# Reading a nanobody interface on the HicB antitoxin

An aspartate sits on a helix of the target, with hydrophobic side chains just beyond it and a β-strand nearby. What should a binder offer such a mixed surface?

The target is a bacterial HicB family antitoxin from a type II toxin-antitoxin system, and the binder is a 126-residue nanobody. Every structure and binding outcome here is computed, not measured.

Target sequence: MENKLKLTIVYTPCEEGGYTAYIKEMRGVISEGETKQEARENVLDALGLMLEVDREESELEDSTTDKISDELIILV

Starting nanobody: QVQLVESGGGLVQAGGSLRLSCAASGRTISTYTMGWFRQAQGKEREFVATIQPLGGKTYYTNSVKGRFTISRDDATNTVYLQMNSLKPEDTAIYYCAASRLFYSGPPRRLDYWDYWGQGTQVTVSS

This is the structural model for those sequences.
């Protein structure tokens, strides 16, 4: 059985050149770049930022109890 | 609700330095992308520098690279812009801004920035 993670990057050309990009499935992850490749790289950076913020906020909420955690590392 | 207040502006001779401060209140900015923008007389507001939270990336407009440094101190809820080797063309009102978005890359759109300060005037004489 194969497990897949699928995300969609949406690019919007800007009138003054370059692109804005966002991730359709994740609200608030936005980037800009002069090329589609730059905007893509930046939106992946913004996704990493969102995950780091959410990790920090989750740790503040989960200050007690016995928890076991594991890391899933995804290369993109 | 975040309130941003800039300070540290003034008149300085070309070649001089200034440090701008942006004090935030109402909410911690530790997880916000922060930025400095400027607007010269008769021109549109333009990006100067941005800094991601959590030790993330910084971006600078080309005309200030190597001269300006953005930094943040999340313990005091403050963002700074160190401006060295100032030139007359740096004369502008400088604004601090914050974005609720998980934002990366040099900004092209001001509407992605949710909170703005009132600005502080920087005047560089020749």
């Amino acid at each position: 059985m194969e497990n897949k993670l699928k995300l969609t990057i949406v690019y919007t050309p800007c009138e003054e050149g370059g692109y804005t990009a966002y991730i359709k499935e994740m609200r608030g992850v936005i980037s800009e770049g002069e090329t589609k490749q730059e905007a893509r790289e930046n939106v992946l950076d913004a996704l990493g930022l969102m995950l780091e913020v959410d990790r920090e906020e989750s740790e503040l909420e989960d200050s007690t109890t016995d928890k076991i955690s594991d890391e899933l590392i995804i290369l993109v | 609700q975040v309130q941003l207040v800039e300070s540290g502006g003034g008149l300085v001779q070309a070649g001089g330095s200034l440090r701008l401060s942006c004090a935030a209140s109402g909410r911690t900015i530790s997880t916000y992308t922060m930025g400095w923008f400027r607007q010269a007389q008769g021109k549109e507001r333009e990006f100067v520098a941005t800094i991601q939270p959590l030790g993330g990336k910084t971006y600078y407009t080309n005309s200030v690279k190597g001269r300006f440094t953005i930094s943040r101190d999340d313990a005091t809820n403050t963002v700074y812009l160190q401006m060295n080797s100032l030139k007359p063309e740096d004369t502008a009102i400088y604004y601090c801004a914050a974005s609720r978005l998980f934002y990366s890359g040099p900004p092209r759109r001001l509407d992605y920035w949710d909170y703005w300060g009132q600005g502080t005037q920087v005047t560089v004489s020749s």

Numbering runs sequentially along each chain, with no antibody scheme. Mutations are always in the binder, and each design is compared with the parent sequence, the best so far.

## F102I+Y103F+S104P

In CDR3, F102 and S104 pair their backbones with the target's, and F102 rests against target L49, M50 and V53. Binder Y103 hydrogen-bonds to target E32. Which direction does binding move with F102I+Y103F+S104P?

Prediction: Downward. No reliable pose emerges. Proline lacks an amide hydrogen and may break the backbone pairing, though the mutations cannot be separated.

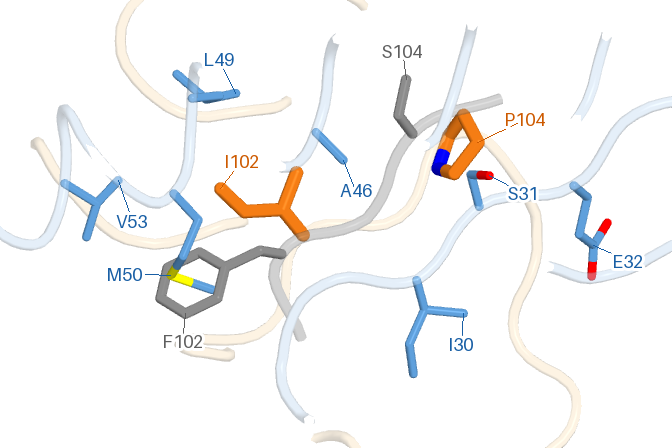
F102I and S104P near target I30, E32 and L49, with old side chains gray, new ones orange and target residues blue. These views use one predicted model apiece and draw its polar contacts as dashes; the text follows the consensus of the predictions, so the two can differ.

## P106M

P106, in CDR3, only grazes target E32, E38 and N42. What is the verdict on P106M?

Prediction: Neutral. Methionine merely brushes target E32, so this position probably contributes little. The parent sequence stays.

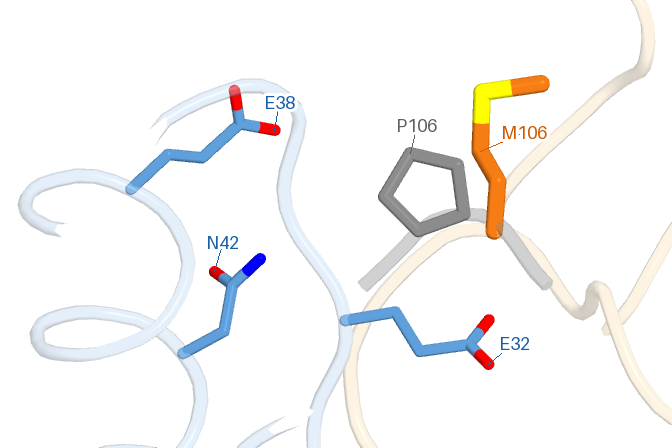
P106M beside target E32, E38 and N42.

## K57Y+S104R

K57, in CDR2, forms a salt bridge with target D45, to which binder S104 hydrogen-bonds. Does K57Y+S104R outperform the parent sequence?

Prediction: No, it underperforms. The binder cannot be placed with confidence. Tyrosine gives up the charge and arginine may crowd the serine's space, so either could be responsible.

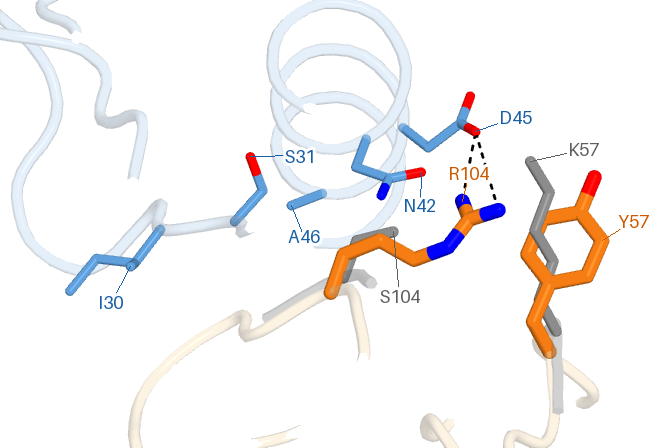
K57Y and S104R around target N42, D45 and A46.

## Q52N+P107G+R108K

In CDR2, Q52 hydrogen-bonds to target D45 and touches L49. In CDR3, P107 skims target E32, while R108 reaches target C14, G17, E32 and E34. Is Q52N+P107G+R108K a gain, a loss or a wash?

Prediction: A wash. N52 retains only target L49, and K108 keeps a backbone hydrogen bond to target E32 and the salt bridge with E34. Several contacts with target D45 disappear, perhaps offset by a new hydrogen bond from binder Y59 to target N42. The mutations are not kept.

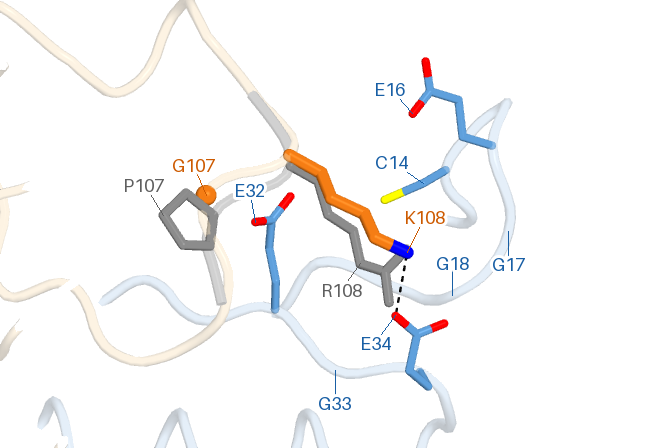
R108K and P107G near target C14, E32 and E34.

## F102L+S104P

F102 lies against the hydrophobic face of the target helix, and S104 hydrogen-bonds to both the target strand and D45. Which way does binding move with F102L+S104P?

Prediction: Downward. The pose becomes uncertain. Proline at 104 is again a suspect, but the aromatic ring at 102 is again lost along with the serine.

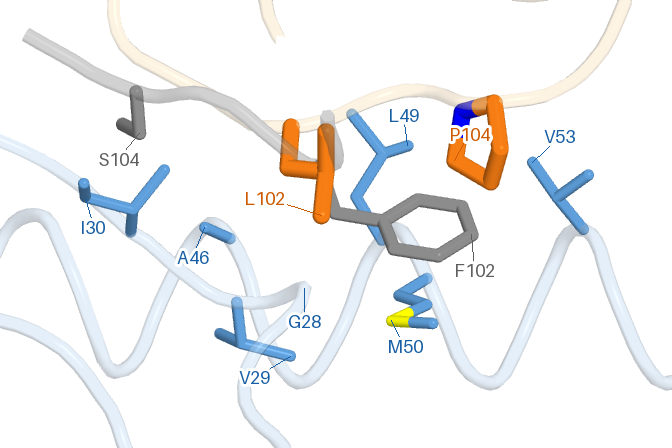
F102L and S104P against target I30, L49, M50 and V53.

## K57P

Now only the lysine paired with target D45 changes. What is the verdict on K57P?

Prediction: Detrimental. The complex has no dependable arrangement. Proline cannot form the salt bridge and may also distort CDR2.

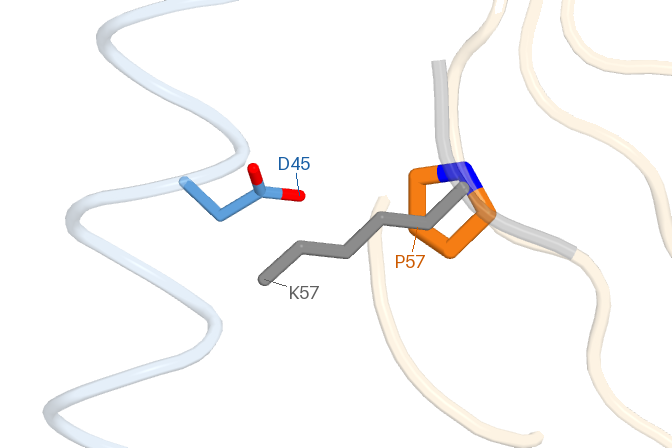
K57P next to target D45.

## P53F+R108Y

P53, in CDR2, leans on target L49, and binder R108 pairs its charge with target E34. Does P53F+R108Y outperform the parent sequence?

Prediction: No, it underperforms. No trustworthy pose remains to inspect. Phenylalanine could reshape CDR2 and tyrosine removes a positive charge beside acidic residues, but neither mutation is tested alone.

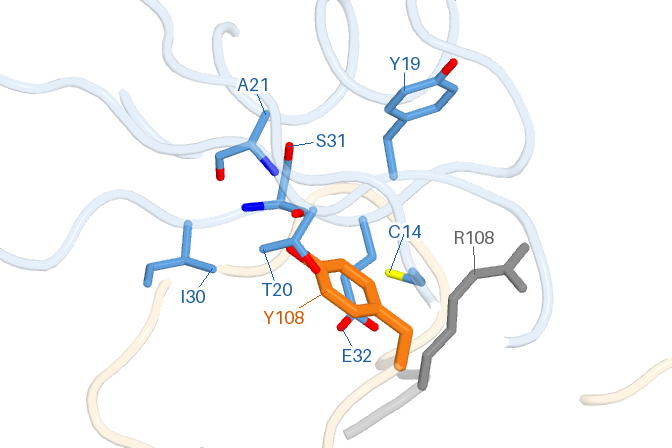
R108Y laid onto the parent sequence's pose, near target C14, T20 and E32.

## Y112H

Y112, in CDR3, covers target T20 and I30. A quick check on Y112H: gain, loss or wash?

Prediction: Wash. The smaller histidine makes only glancing contact with target T20, I30 and E32, while binder R108 trades a backbone hydrogen bond to target E32 for a salt bridge. The tyrosine's packing seems dispensable here, and the starting nanobody remains the parent sequence.

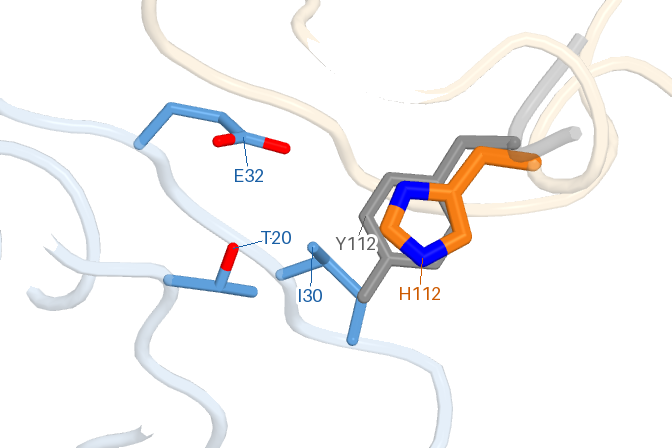
Y112H beside target T20, I30 and E32.

## F102Y

F102 bonds through its backbone to target G28 and I30, and nestles against L49, M50 and V53. Which direction does binding move when F102Y adds a hydroxyl?

Prediction: Upward. Tyrosine preserves the backbone bonds, touches target V29 in place of L49, and hydrogen-bonds to target D54. The ring probably still suits the hydrophobic patch while the hydroxyl finds a polar partner at its edge. F102Y joins the parent sequence.

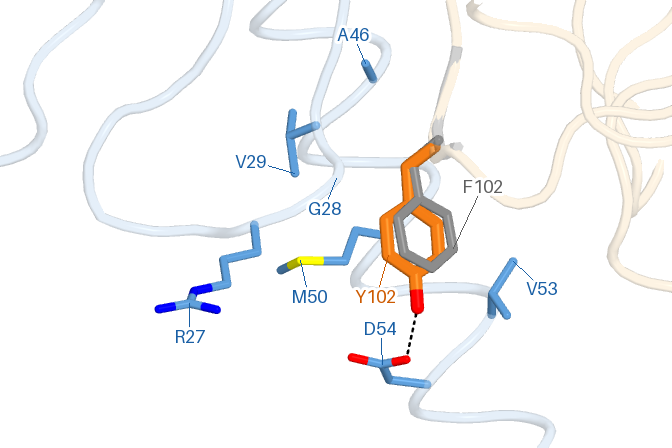
F102Y among target V29, M50, V53 and D54.

## L54W+G105L+Y112N

L54, in CDR2, contacts target E52 and V53. In CDR3, G105 scarcely meets target E32 and N42, and Y112 rests on target T20 and I30. What is the verdict on L54W+G105L+Y112N?

Prediction: Strongly detrimental. The binder finds no convincing position. Added bulk at 54, lost glycine flexibility at 105 and the missing ring at 112 are all possible causes.

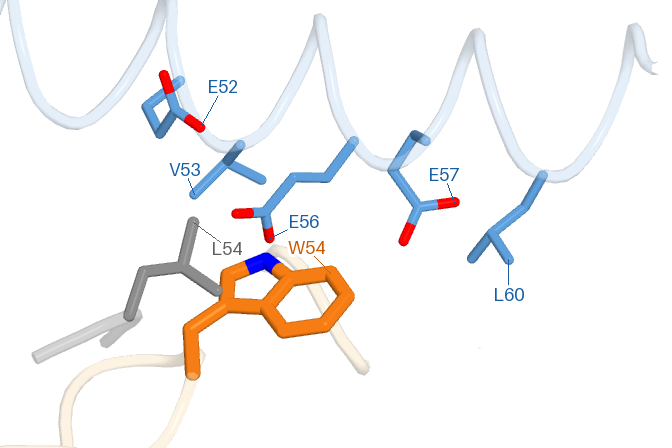
L54W near target E52, V53 and E56.

## Y103F+Y112W

Both tyrosines touch target I30. Y103 also hydrogen-bonds to target E32, and Y112 reaches target T20. Does Y103F+Y112W outperform the parent sequence?

Prediction: Yes, it outperforms. F103 holds only target I30, while W112 spreads across target I30, S31 and E32. Binder T31, P53 and Y102 gain helix contacts, although Q52 loses its hydrogen bond to target D45. Broader packing may outweigh the lost bonds. Both mutations are carried forward, with neither credited alone.

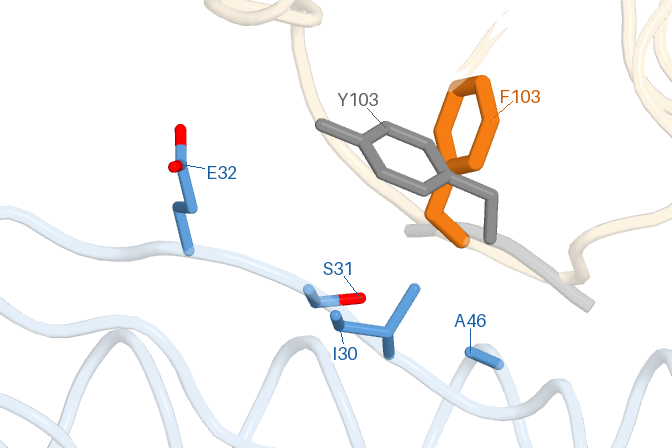
Y103F beside target I30, S31 and E32.

## S104Y

S104 now bonds through its backbone to target S31, touches N42 and hydrogen-bonds to D45. Is S104Y a gain, a loss or a wash?

Prediction: A large loss. No credible pose survives. Serine sits between the target's strand and helix, where a ring probably cannot fit. The poorer designs carrying proline or arginine here are consistent with a need for a small, polar residue.

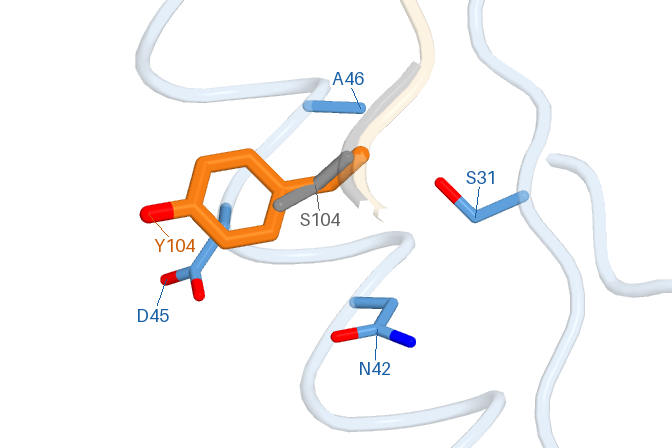
S104Y among target S31, N42, D45 and A46.

## F103A+R108I

F103 lies on target I30, and R108 forms salt bridges with target E32 and E34. Where does binding go with F103A+R108I?

Prediction: Sharply downward. The binder's placement is unresolved. Aromatic packing and charge pairing along the strand are removed together, and either could matter.

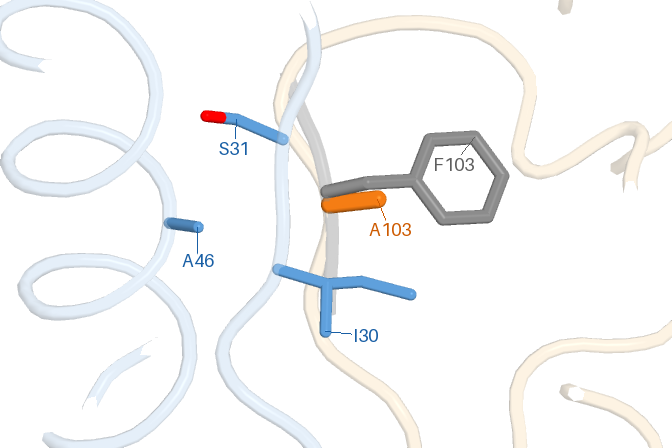
F103A near target I30, S31 and A46.

## G56R

G56, in CDR2, makes no consistent contact with the target. What is the verdict on G56R?

Prediction: Beneficial. Arginine forms salt bridges with target D45 and E52, hydrogen-bonds to the D45 backbone and lies across L49. A long side chain with a positive tip seems to suit a helix where acids flank a leucine. G56R enters the parent sequence.

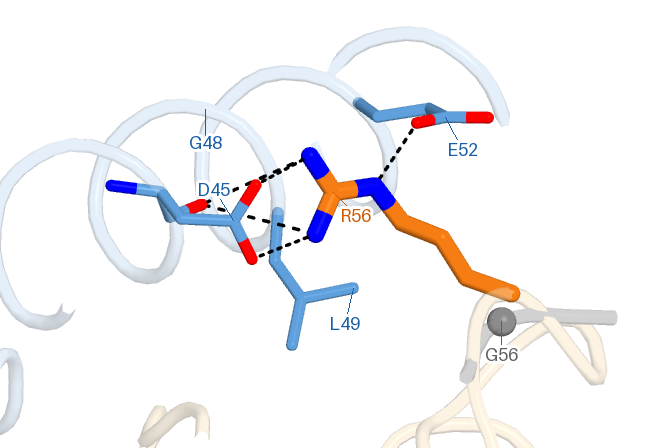
G56R beside target D45, L49 and E52.

## K57R+P107M+W112Y

K57 pairs with target D45, P107 has no lasting contact, and W112 spans target I30 to E32. Does K57R+P107M+W112Y outperform the parent sequence?

Prediction: Yes, it outperforms. R57 keeps the salt bridge, M107 still has no regular partner, and the restored Y112 hydrogen-bonds to target E32. Binder Y102 and F103 add packing, while R108 loses its bridge to target E34. CDR3 may settle more closely, but the contacts do not single out a cause. All three mutations are kept.

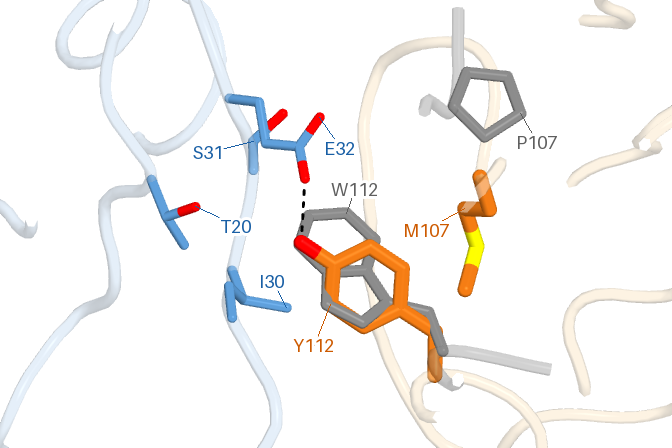
W112Y and P107M with target T20, I30 and E32.

## L54K

L54 rests against target E52, V53 and E56. A quick check on L54K: gain, loss or wash?

Prediction: Wash. Lysine retains target V53 and forms a salt bridge with E57, but its other helix contacts go, as do a few from binder P53, Y102 and S104. These changes may cancel, and leucine stays.

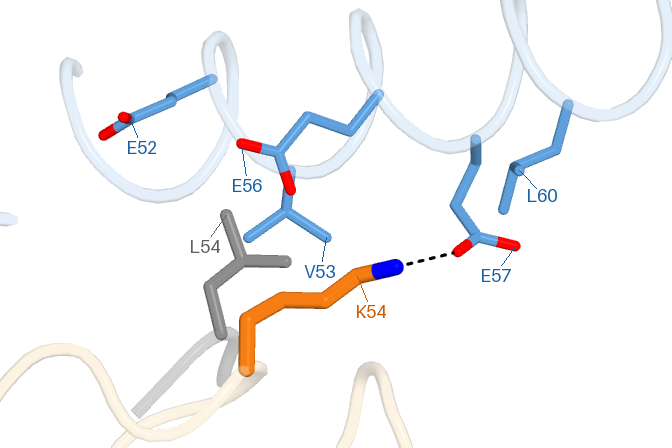
L54K near target E52, V53, E56 and E57.

## What does this target want?

The best design carries G56R+K57R+F102Y+Y103F+P107M. It is predicted to bind far better than the start, with a confidently modelled interface.

Final nanobody: QVQLVESGGGLVQAGGSLRLSCAASGRTISTYTMGWFRQAQGKEREFVATIQPLGRRTYYTNSVKGRFTISRDDATNTVYLQMNSLKPEDTAIYYCAASRLYFSGPMRRLDYWDYWGQGTQVTVSS

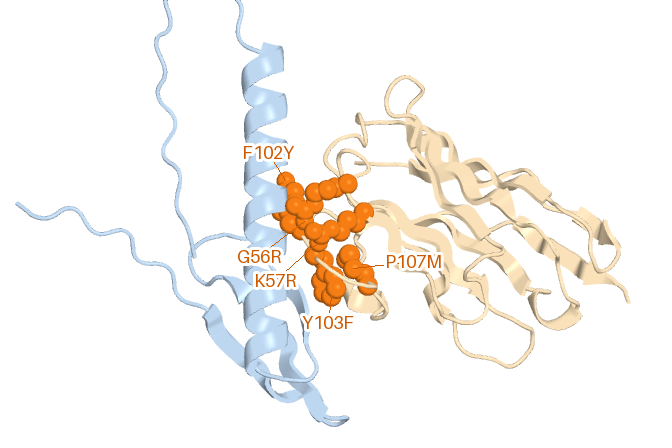
The whole final complex, with the target pale blue, the binder pale orange and side chains that differ from the start as orange spheres.

The predictions favor a CDR3 that runs along the target strand, anchored by positions 102 to 104. Tyrosine suits 102, against target L49, M50 and V53, although its hydrogen bond to D54 is absent from the final model. Position 103 appears to want an aromatic ring over target I30, and 104 a small serine reaching target D45.

In CDR2, they favor positive side chains at 56 and 57, facing the acidic helix. There is some latitude at 54, 106, 107 and 112, though every tolerated residue at 112 has an aromatic ring.

They argue against bulk at 104 and proline at 57. With less certainty, because the mutations come in combination, they also discourage proline at 104 and stripping the rings from 102 or 103.